The starting design is a 64-residue minibinder that lays two helices against an AMP-dependent synthetase/ligase domain-containing protein from Nocardioides. All structures here, and all judgments of whether a substitution helps or harms binding, come from computation rather than experiment.

Target sequence: MTNLAFDALDLHVIRGRAEAPAVSTPDREVDFATVLEEVGALAGAMRALGVTPGASVLVALMDEYDELLAFLATLRLRAVPVLVDRVHASVTVDPESAPAAHLPSAATLAVRHRPHLVVSAAPWPGHVHRPGAVLYRGPEPQDPEREVAWELALRAGRTDPAPASRAEEVDGPAADVHAAAAEACAYVVGNRAVLHREVPEVGTQIGRRLGGLLGGRPVTLGR

Starting binder: MREDEIIELYFDLYQELRQKRRDAIRKLRKDGRDTEEGLEELIEKFRRDYFGITREVSDLFREA

Here is the predicted structure of the unmutated complex.
């Protein structure tokens, strides 16, 4: 009950809505059971890579569905998602584009949060910050000594998926990020006995997706 | 069966299956069958078993 990934996915399946639409992309229409299987597998992989409750997971991905999976898998483990805006998914990009110029880069967030795991669409330069592991969602090549391929991790995780963590939230970064995601959800699902944020702009996209899933409604994603 | 009881069963089934997986991998290695084909069969078996947990608990809820 206190795990947002459980409430967003498992609970709907348990309540008989396994085949209800959960996510629609231009390429796929995915039901709750399928999203749950993929999130559980990814969380199992993250757990095998050393992610524990309270650990930081930096997510620098280009694909919205992959980003949602990584976000939910991180919440599933009661870890702290650190989301890089997709326009800054590379640590080597020098962003001067007006809408994204005020958003922190992957490098900035990595220095700030020192993530235990980096989930990246681009090769991760170890001199910025050296995480315990890198989960690589790029075309190729990858450094197998430092980077684990997404497809390999997901396949392995399907044999050892992680259930939603029931660990108590800890004070600090994990609690702050998890609480922010919950508040974004409160804006979407309802206003009963929940905290409001005046400006939830940064978390609005992911918060709206989470809120939709919490309500058992399908979310539509672009490319 | 109450929803909170179904939820507890759900978590218990996950834990039980994980233990069975550890035992199965240990046996596969002990028997020298940790080949690509042996591992592939194991992957598919446990993928089906984990998916079966979701179906089982969903069916219990519908019956309640």
């Amino acid at each position: 009950m206190t795990n947002l990934a459980f409430d967003a996915l498992d609970l709907h399946v348990i309540r008989g809505r396994a085949e209800a639409p959960a996510v629609s992309t231009p390429d796929r229409e995915v039901d709750f059971a399928t999203v749950l299987e993929e999130v559980g597998a990814l969380a199992g992989a993250m757990r095998a890579l050393g992610v524990t409750p309270g650990a930081s997971v930096l997510v620098a991905l280009m694909d919205e569905y992959d980003e949602l999976l990584a976000f939910l898998a991180t919440l599933r483990l009661r870890a702290v998602p650190v989301l890089v805006d997709r326009v800054h998914a590379s640590v080597t990009v020098d962003p001067e584009s007006a809408p994204a110029a005020h958003l922190p880069s992957a490098a900035t967030l990595a220095v700030r949060h020192r993530p235990h795991l980096v989930v990246s669409a681009a090769p991760w330069p170890g001199h910025v910050h050296r995480p315990g592991a890198v989960l690589y969602r790029g075309p190729e090549p990858q450094d197998p000594e430092r980077e684990v391929a997404w497809e390999l991790a997901l396949r392995a995780g399907r044999t050892d998926p992680a259930p939603a963590s029931r660990a108590e939230e800890v004070d600090g970064p994990a609690a702050d990020v998890h609480a922010a995601a919950a508040e974004a959800c409160a804006y979407v699902v309802g206003n009963r006995a929940v905290l409001h944020r005046e400006v939830p702009e940064v978390g609005t996209q992911i918060g709206r997706r989470l809120g939709g899933l919490l309500g058992g409604r399908p979310v539509t994603l672009g490319r | 069966m109450r929803e909170d009881e179904i939820i507890e069963l759900y978590f218990d089934l996950y834990q039980e299956l994980r233990q069975k997986r550890r035992d199965a991998i240990r046996k596969l290695r002990k028997d020298g069958r940790d080949t690509e084909e042996g591992l592939e069969e194991l992957i598919e078996k446990f993928r089906r078993d984990y998916f079966g947990i979701t179906r089982e608990v969903s069916d219990l809820f519908r019956e309640a």

On binder helix 1, Y10, F11 and Y14 cover target F6, D10, I14, A162 and P163, while E3, E8 and R18 form salt bridges with target R15, R166 and D160. Helix 2 runs from target R155 and T159, past E37 and A33, to V13, I14 and R15. This is the first baseline, and a design replaces the baseline only by improving on it.

Q: What happens with F11W and I43M?

A: The predicted effect is strongly negative. Binder F11 lay against target F6 and R166, and I43 against target R155 and T159, but now the binder cannot be placed reliably. The bulkier ring or the more flexible methionine may fit poorly.

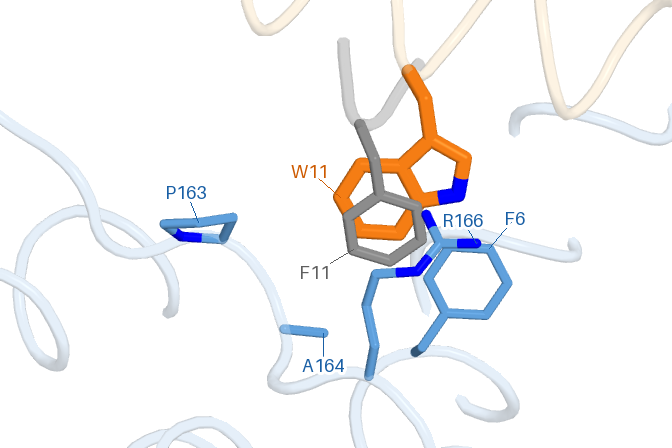
F11W beside target F6, P163, A164 and R166, with the old side chain gray, the new one orange and target residues blue. The close-ups each come from a single predicted structure, whose polar contacts are dashed; a bond that most other predictions lack is treated as absent in the text.

Q: How do I7L and F61L fare?

A: They have a large negative predicted effect, and no dependable pose emerges. Both original side chains touched target I14, with F61 also reaching target R15. Leucine is still hydrophobic, so shape may matter here.

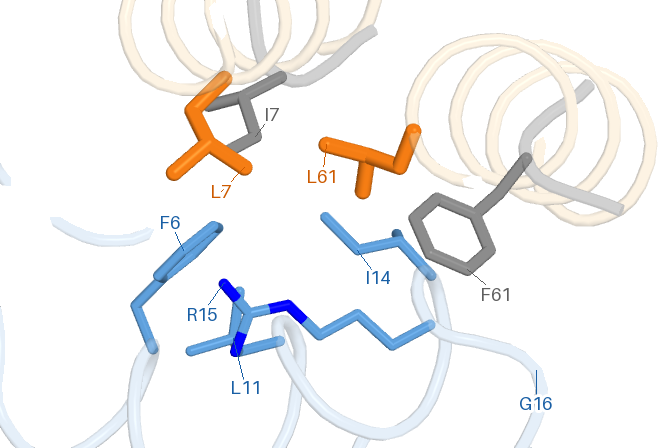
I7L and F61L near target F6, L11, I14, R15 and G16.

Q: What about I43T with S58V?

A: The prediction is again strongly negative, with the binder's placement uncertain. Threonine offers less nonpolar surface to target R155 and T159, and valine lacks the hydroxyl that S58 used to hydrogen-bond to the backbone of target V13. Either could contribute.

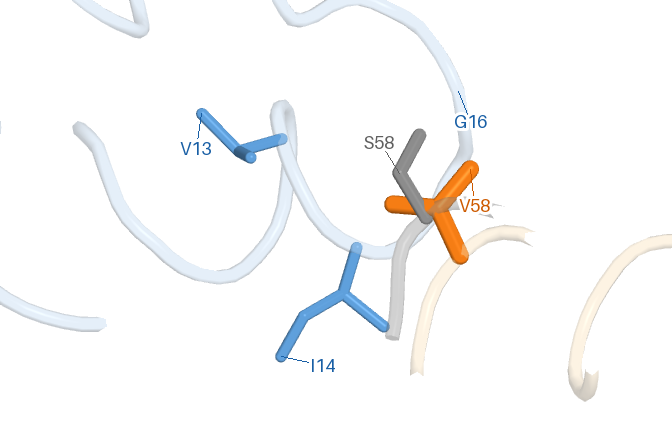
S58V near target V13, I14 and G16.

Q: What do F46P and Y50G do?

A: Their predicted effect is negative. The binder's rings rested on target T159 and P161, and neither replacement keeps a steady contact. Binder R47 also loses its salt bridge to target E37, although binder R22 gains one to target D160. Proline and glycine both tend to destabilize helices, which may add to the cost.

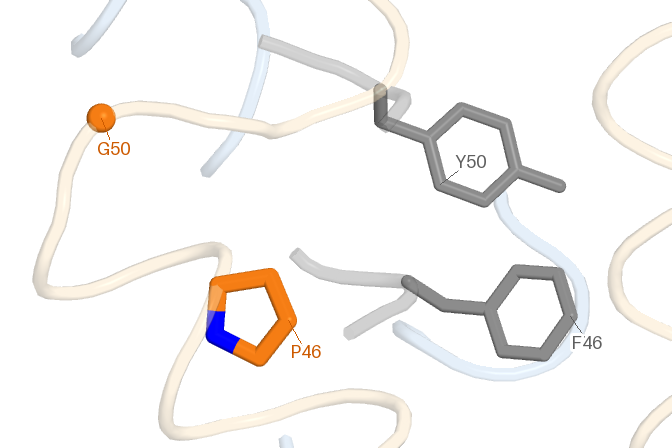
F46P and Y50G, with the old binder laid onto the new pose and no target residue close enough to draw.

Q: How does E3F combine with F61E?

A: The pair has a negative predicted effect. Binder F3 touches target L11, I14 and R15 but gives up the salt bridge to R15. Binder E61 still meets target I14 and R15 without forming a replacement bridge, and its charge probably suits the isoleucine poorly.

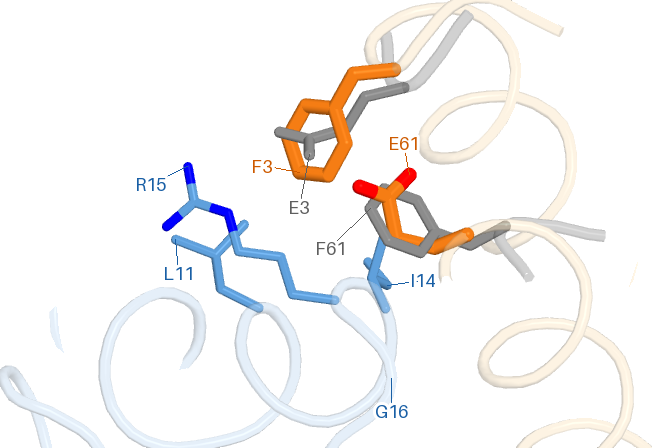
E3F and F61E around target L11, I14, R15 and G16.

Q: What follows from F11A and R21P?

A: A large negative effect is predicted. Alanine loses the hold that F11 had on target F6 and R166. Binder Y10 also leaves target F6, and binder E8 loses its bridge to target R166. Proline retains contact with target T159 but may distort helix 1.

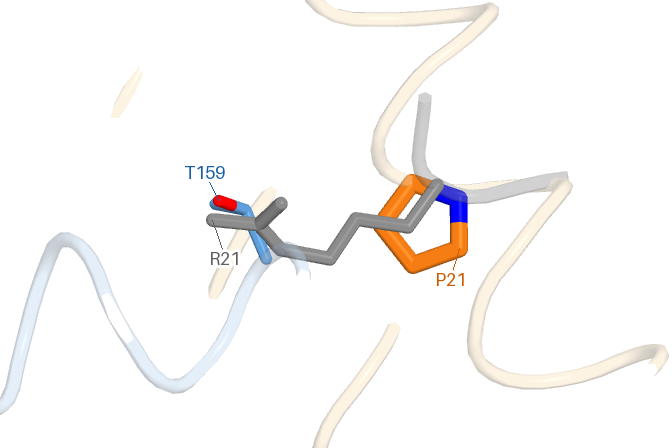
R21P beside target T159, with the old binder laid onto the new pose.

Q: What is the result of Y10K and S58I?

A: The predicted effect is heavily negative, and no trustworthy pose remains. Binder Y10 covered target F6, D10 and I14 and hydrogen-bonded to D10. Lysine could in principle pair with that aspartate, but it lacks the ring's broad surface. Isoleucine also removes the hydroxyl that bonded to target V13.

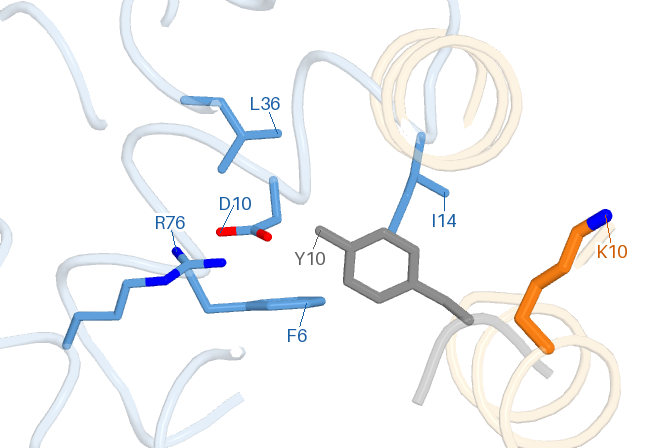
Y10K near target F6, D10, I14, L36 and R76, with the variant laid onto the earlier design's pose.

Q: Where do T54F and S58L lead?

A: To a strongly negative predicted effect. Binder T54 touched only target V13, whereas phenylalanine also reaches target A33 and L36. Leucine trades the hydrogen bond to target V13 for contact with target G16. Every design with a larger hydrophobic residue at binder position 58 has fared badly, hinting at limited room, though each carried another substitution.

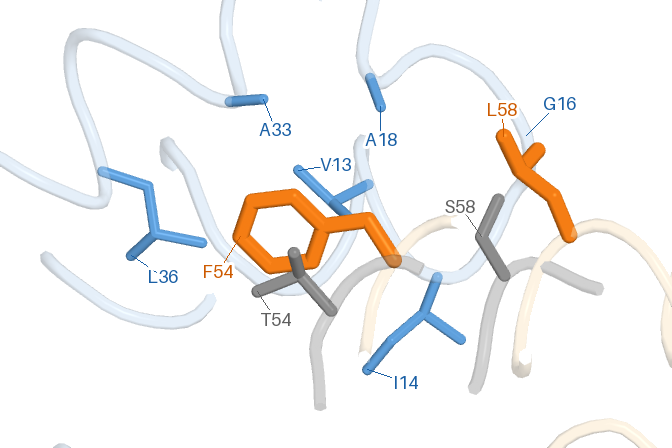
T54F and S58L among target V13, I14, G16, A18, A33 and L36.

Q: What comes of E40L and Y50P?

A: The effect is predicted to be sharply negative, with no reliable placement. Leucine cannot keep the salt bridge from binder E40 to target R155. Proline removes the ring that lay on target P161 and may kink helix 2.

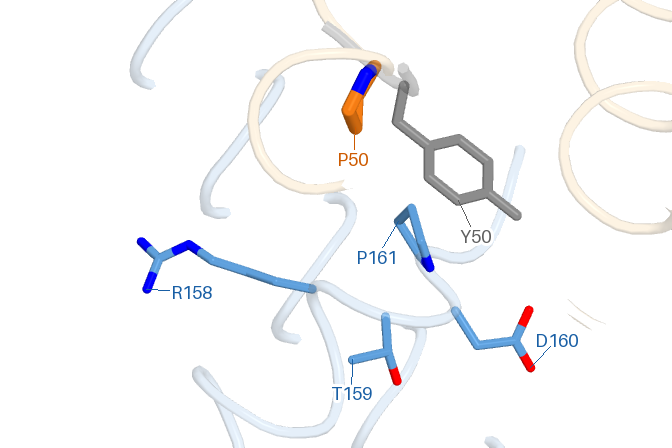
Y50P near target R158, T159, D160 and P161.

Q: What happens with T54F and F61Y?

A: The predicted effect is strongly positive, and this design becomes the baseline. Binder F54 again extends from target V13 to A33 and L36, a nonpolar patch suited to its ring. Y61 keeps the contacts with target I14 and R15, and binder E36 gains a backbone hydrogen bond to target R155. Neither substitution is tested alone, but the contrast with T54F plus S58L suggests that the leucine was costly, the tyrosine is helpful, or both.

In this baseline, binder I7 sits against target F6, R21 against target P161, and Y50 against target E37.

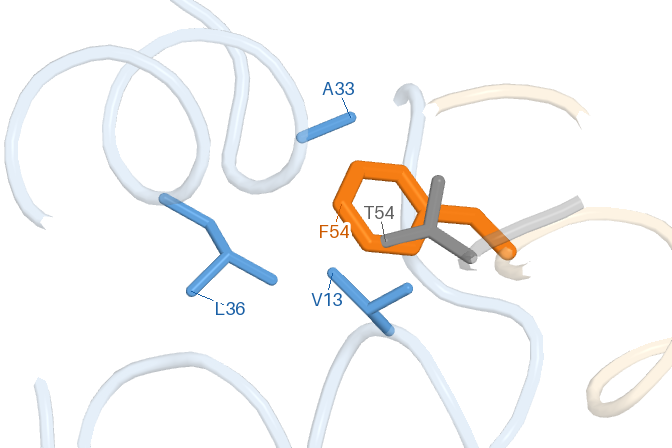
T54F beside target V13, A33 and L36.

Q: How do R18I and R21I fare on this baseline?

A: Their predicted effect is negative. Binder I18 touches target P161 and P163, while I21 shifts from target P161 to T159. The change at position 18 removes a nearby like charge with target R47, but also the salt bridge to target D160. Binder R22 picks up that bridge, perhaps an imperfect substitute, and binder F46 leaves target T159.

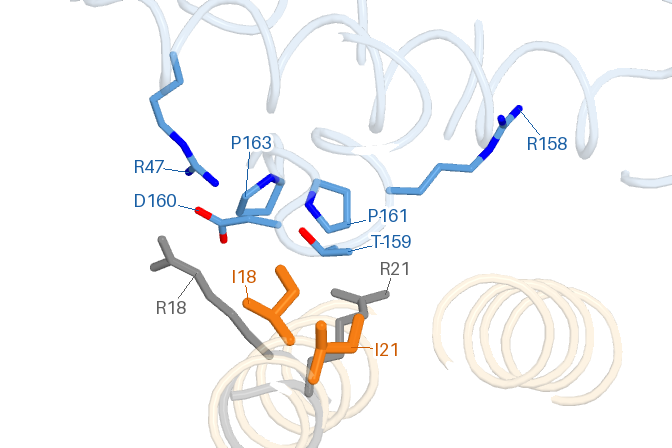
R18I and R21I near target R47, R158, T159, D160, P161 and P163.

Q: What do I7E and E36R bring?

A: A large negative predicted effect. Binder position 7 moves from target F6 to I14, placing a charge against a hydrophobic side chain. R36 loses the backbone hydrogen bond to target R155, which may repel it. Binder E8 and F11 also disengage from target R166, and Y10 from target F6.

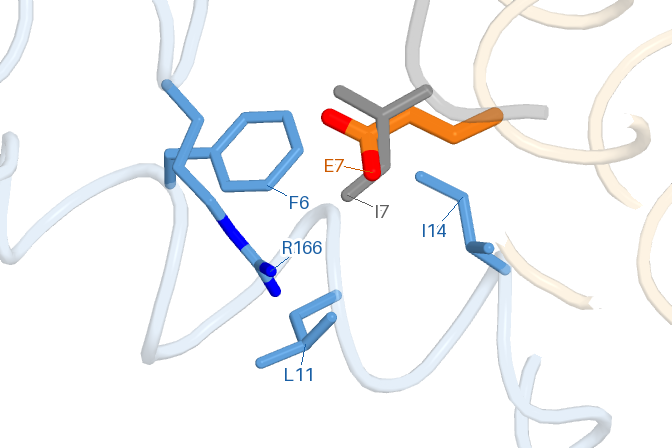
I7E near target F6, L11, I14 and R166.

Q: What about E40D with F46W?

A: The predicted effect is strongly negative. Aspartate preserves the salt bridge to target R155, while tryptophan meets target P161 in place of T159. The larger ring may fit awkwardly, but the contacts do not explain so large a loss.

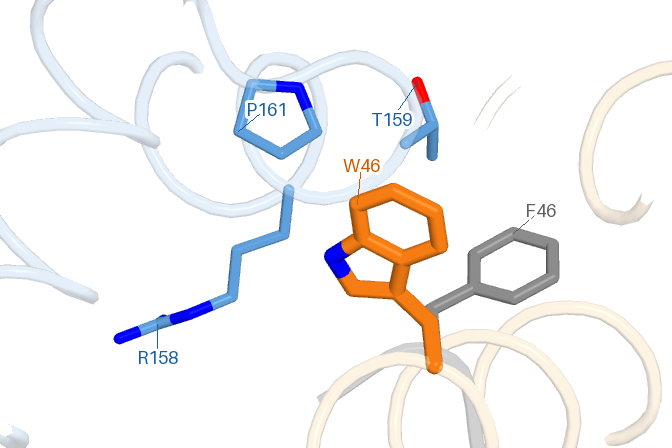
F46W near target R158, T159 and P161.

Q: How do R18Y and E36W turn out?

A: The prediction is negative. Tyrosine only grazes target D160, where arginine formed a salt bridge. Tryptophan leans on target R155 in place of the backbone hydrogen bond. The new rings may not repay those lost polar interactions.

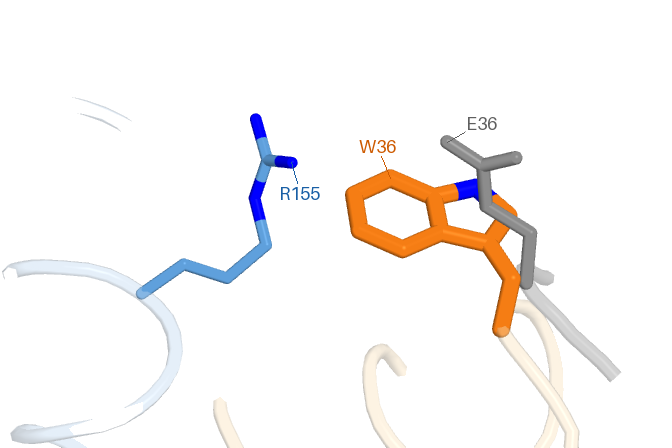
E36W beside target R155.

Q: What happens with E40D and Y50I?

A: The predicted effect is positive, so both are carried forward. Binder D40 maintains the bridge to target R155. Y50 lay against target E37, whereas isoleucine just brushes target E37 and P161. Binder R21 gains a hydrogen bond to the backbone of target T159, and binder F51 reaches target T34. The smaller side chain may let its neighbors settle, though neither substitution can be credited alone. The result also makes F46W the likelier cause of the earlier loss with E40D.

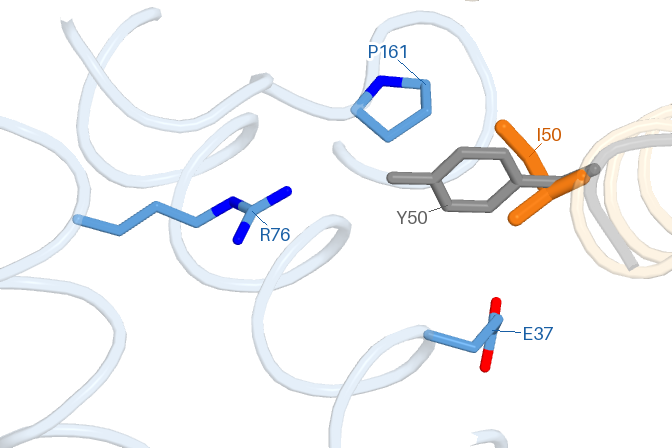
Y50I near target E37, R76 and P161.

This design, carrying E40D, Y50I, T54F and F61Y, is the best overall. It is predicted to bind far better than the start, with a confidently modelled interface.

Final binder: MREDEIIELYFDLYQELRQKRRDAIRKLRKDGRDTEEGLDELIEKFRRDIFGIFREVSDLYREA

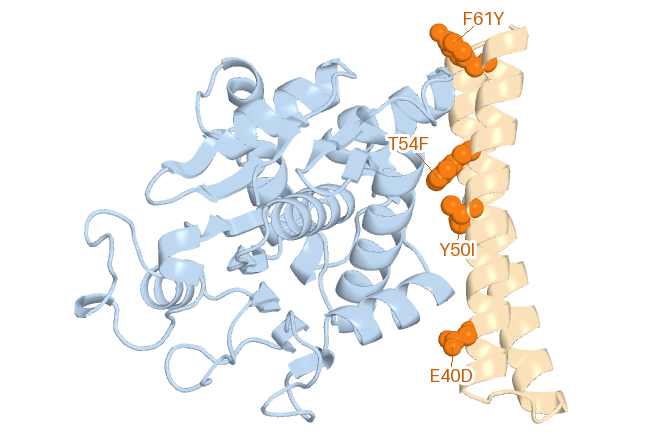
The final complex, with the target pale blue, the binder pale orange and side chains that differ from the start as orange spheres.

Because substitutions came in pairs, lessons about single positions are inferences. The predictions favor aromatic binder residues over the target's nonpolar patches: Y10 and F11 around target F6, F54 across target V13, A33 and L36, and Y61 on target I14 and R15. They favor keeping hydrophobic I7 by target F6, and I43 and F46 by target T159, while binder position 50 can do without a ring.

Around that core, the favored designs keep acidic binder residues at 3, 8 and 40, facing target R15, R166 and R155, with binder R18 and R47 facing target D160 and E37. The predictions argue against trading salt bridges for hydrophobic contact, putting charges at binder positions 7, 10 or 61, introducing helix-breaking residues, using tryptophan at 11 or 46, and replacing S58 with a larger hydrophobic side chain.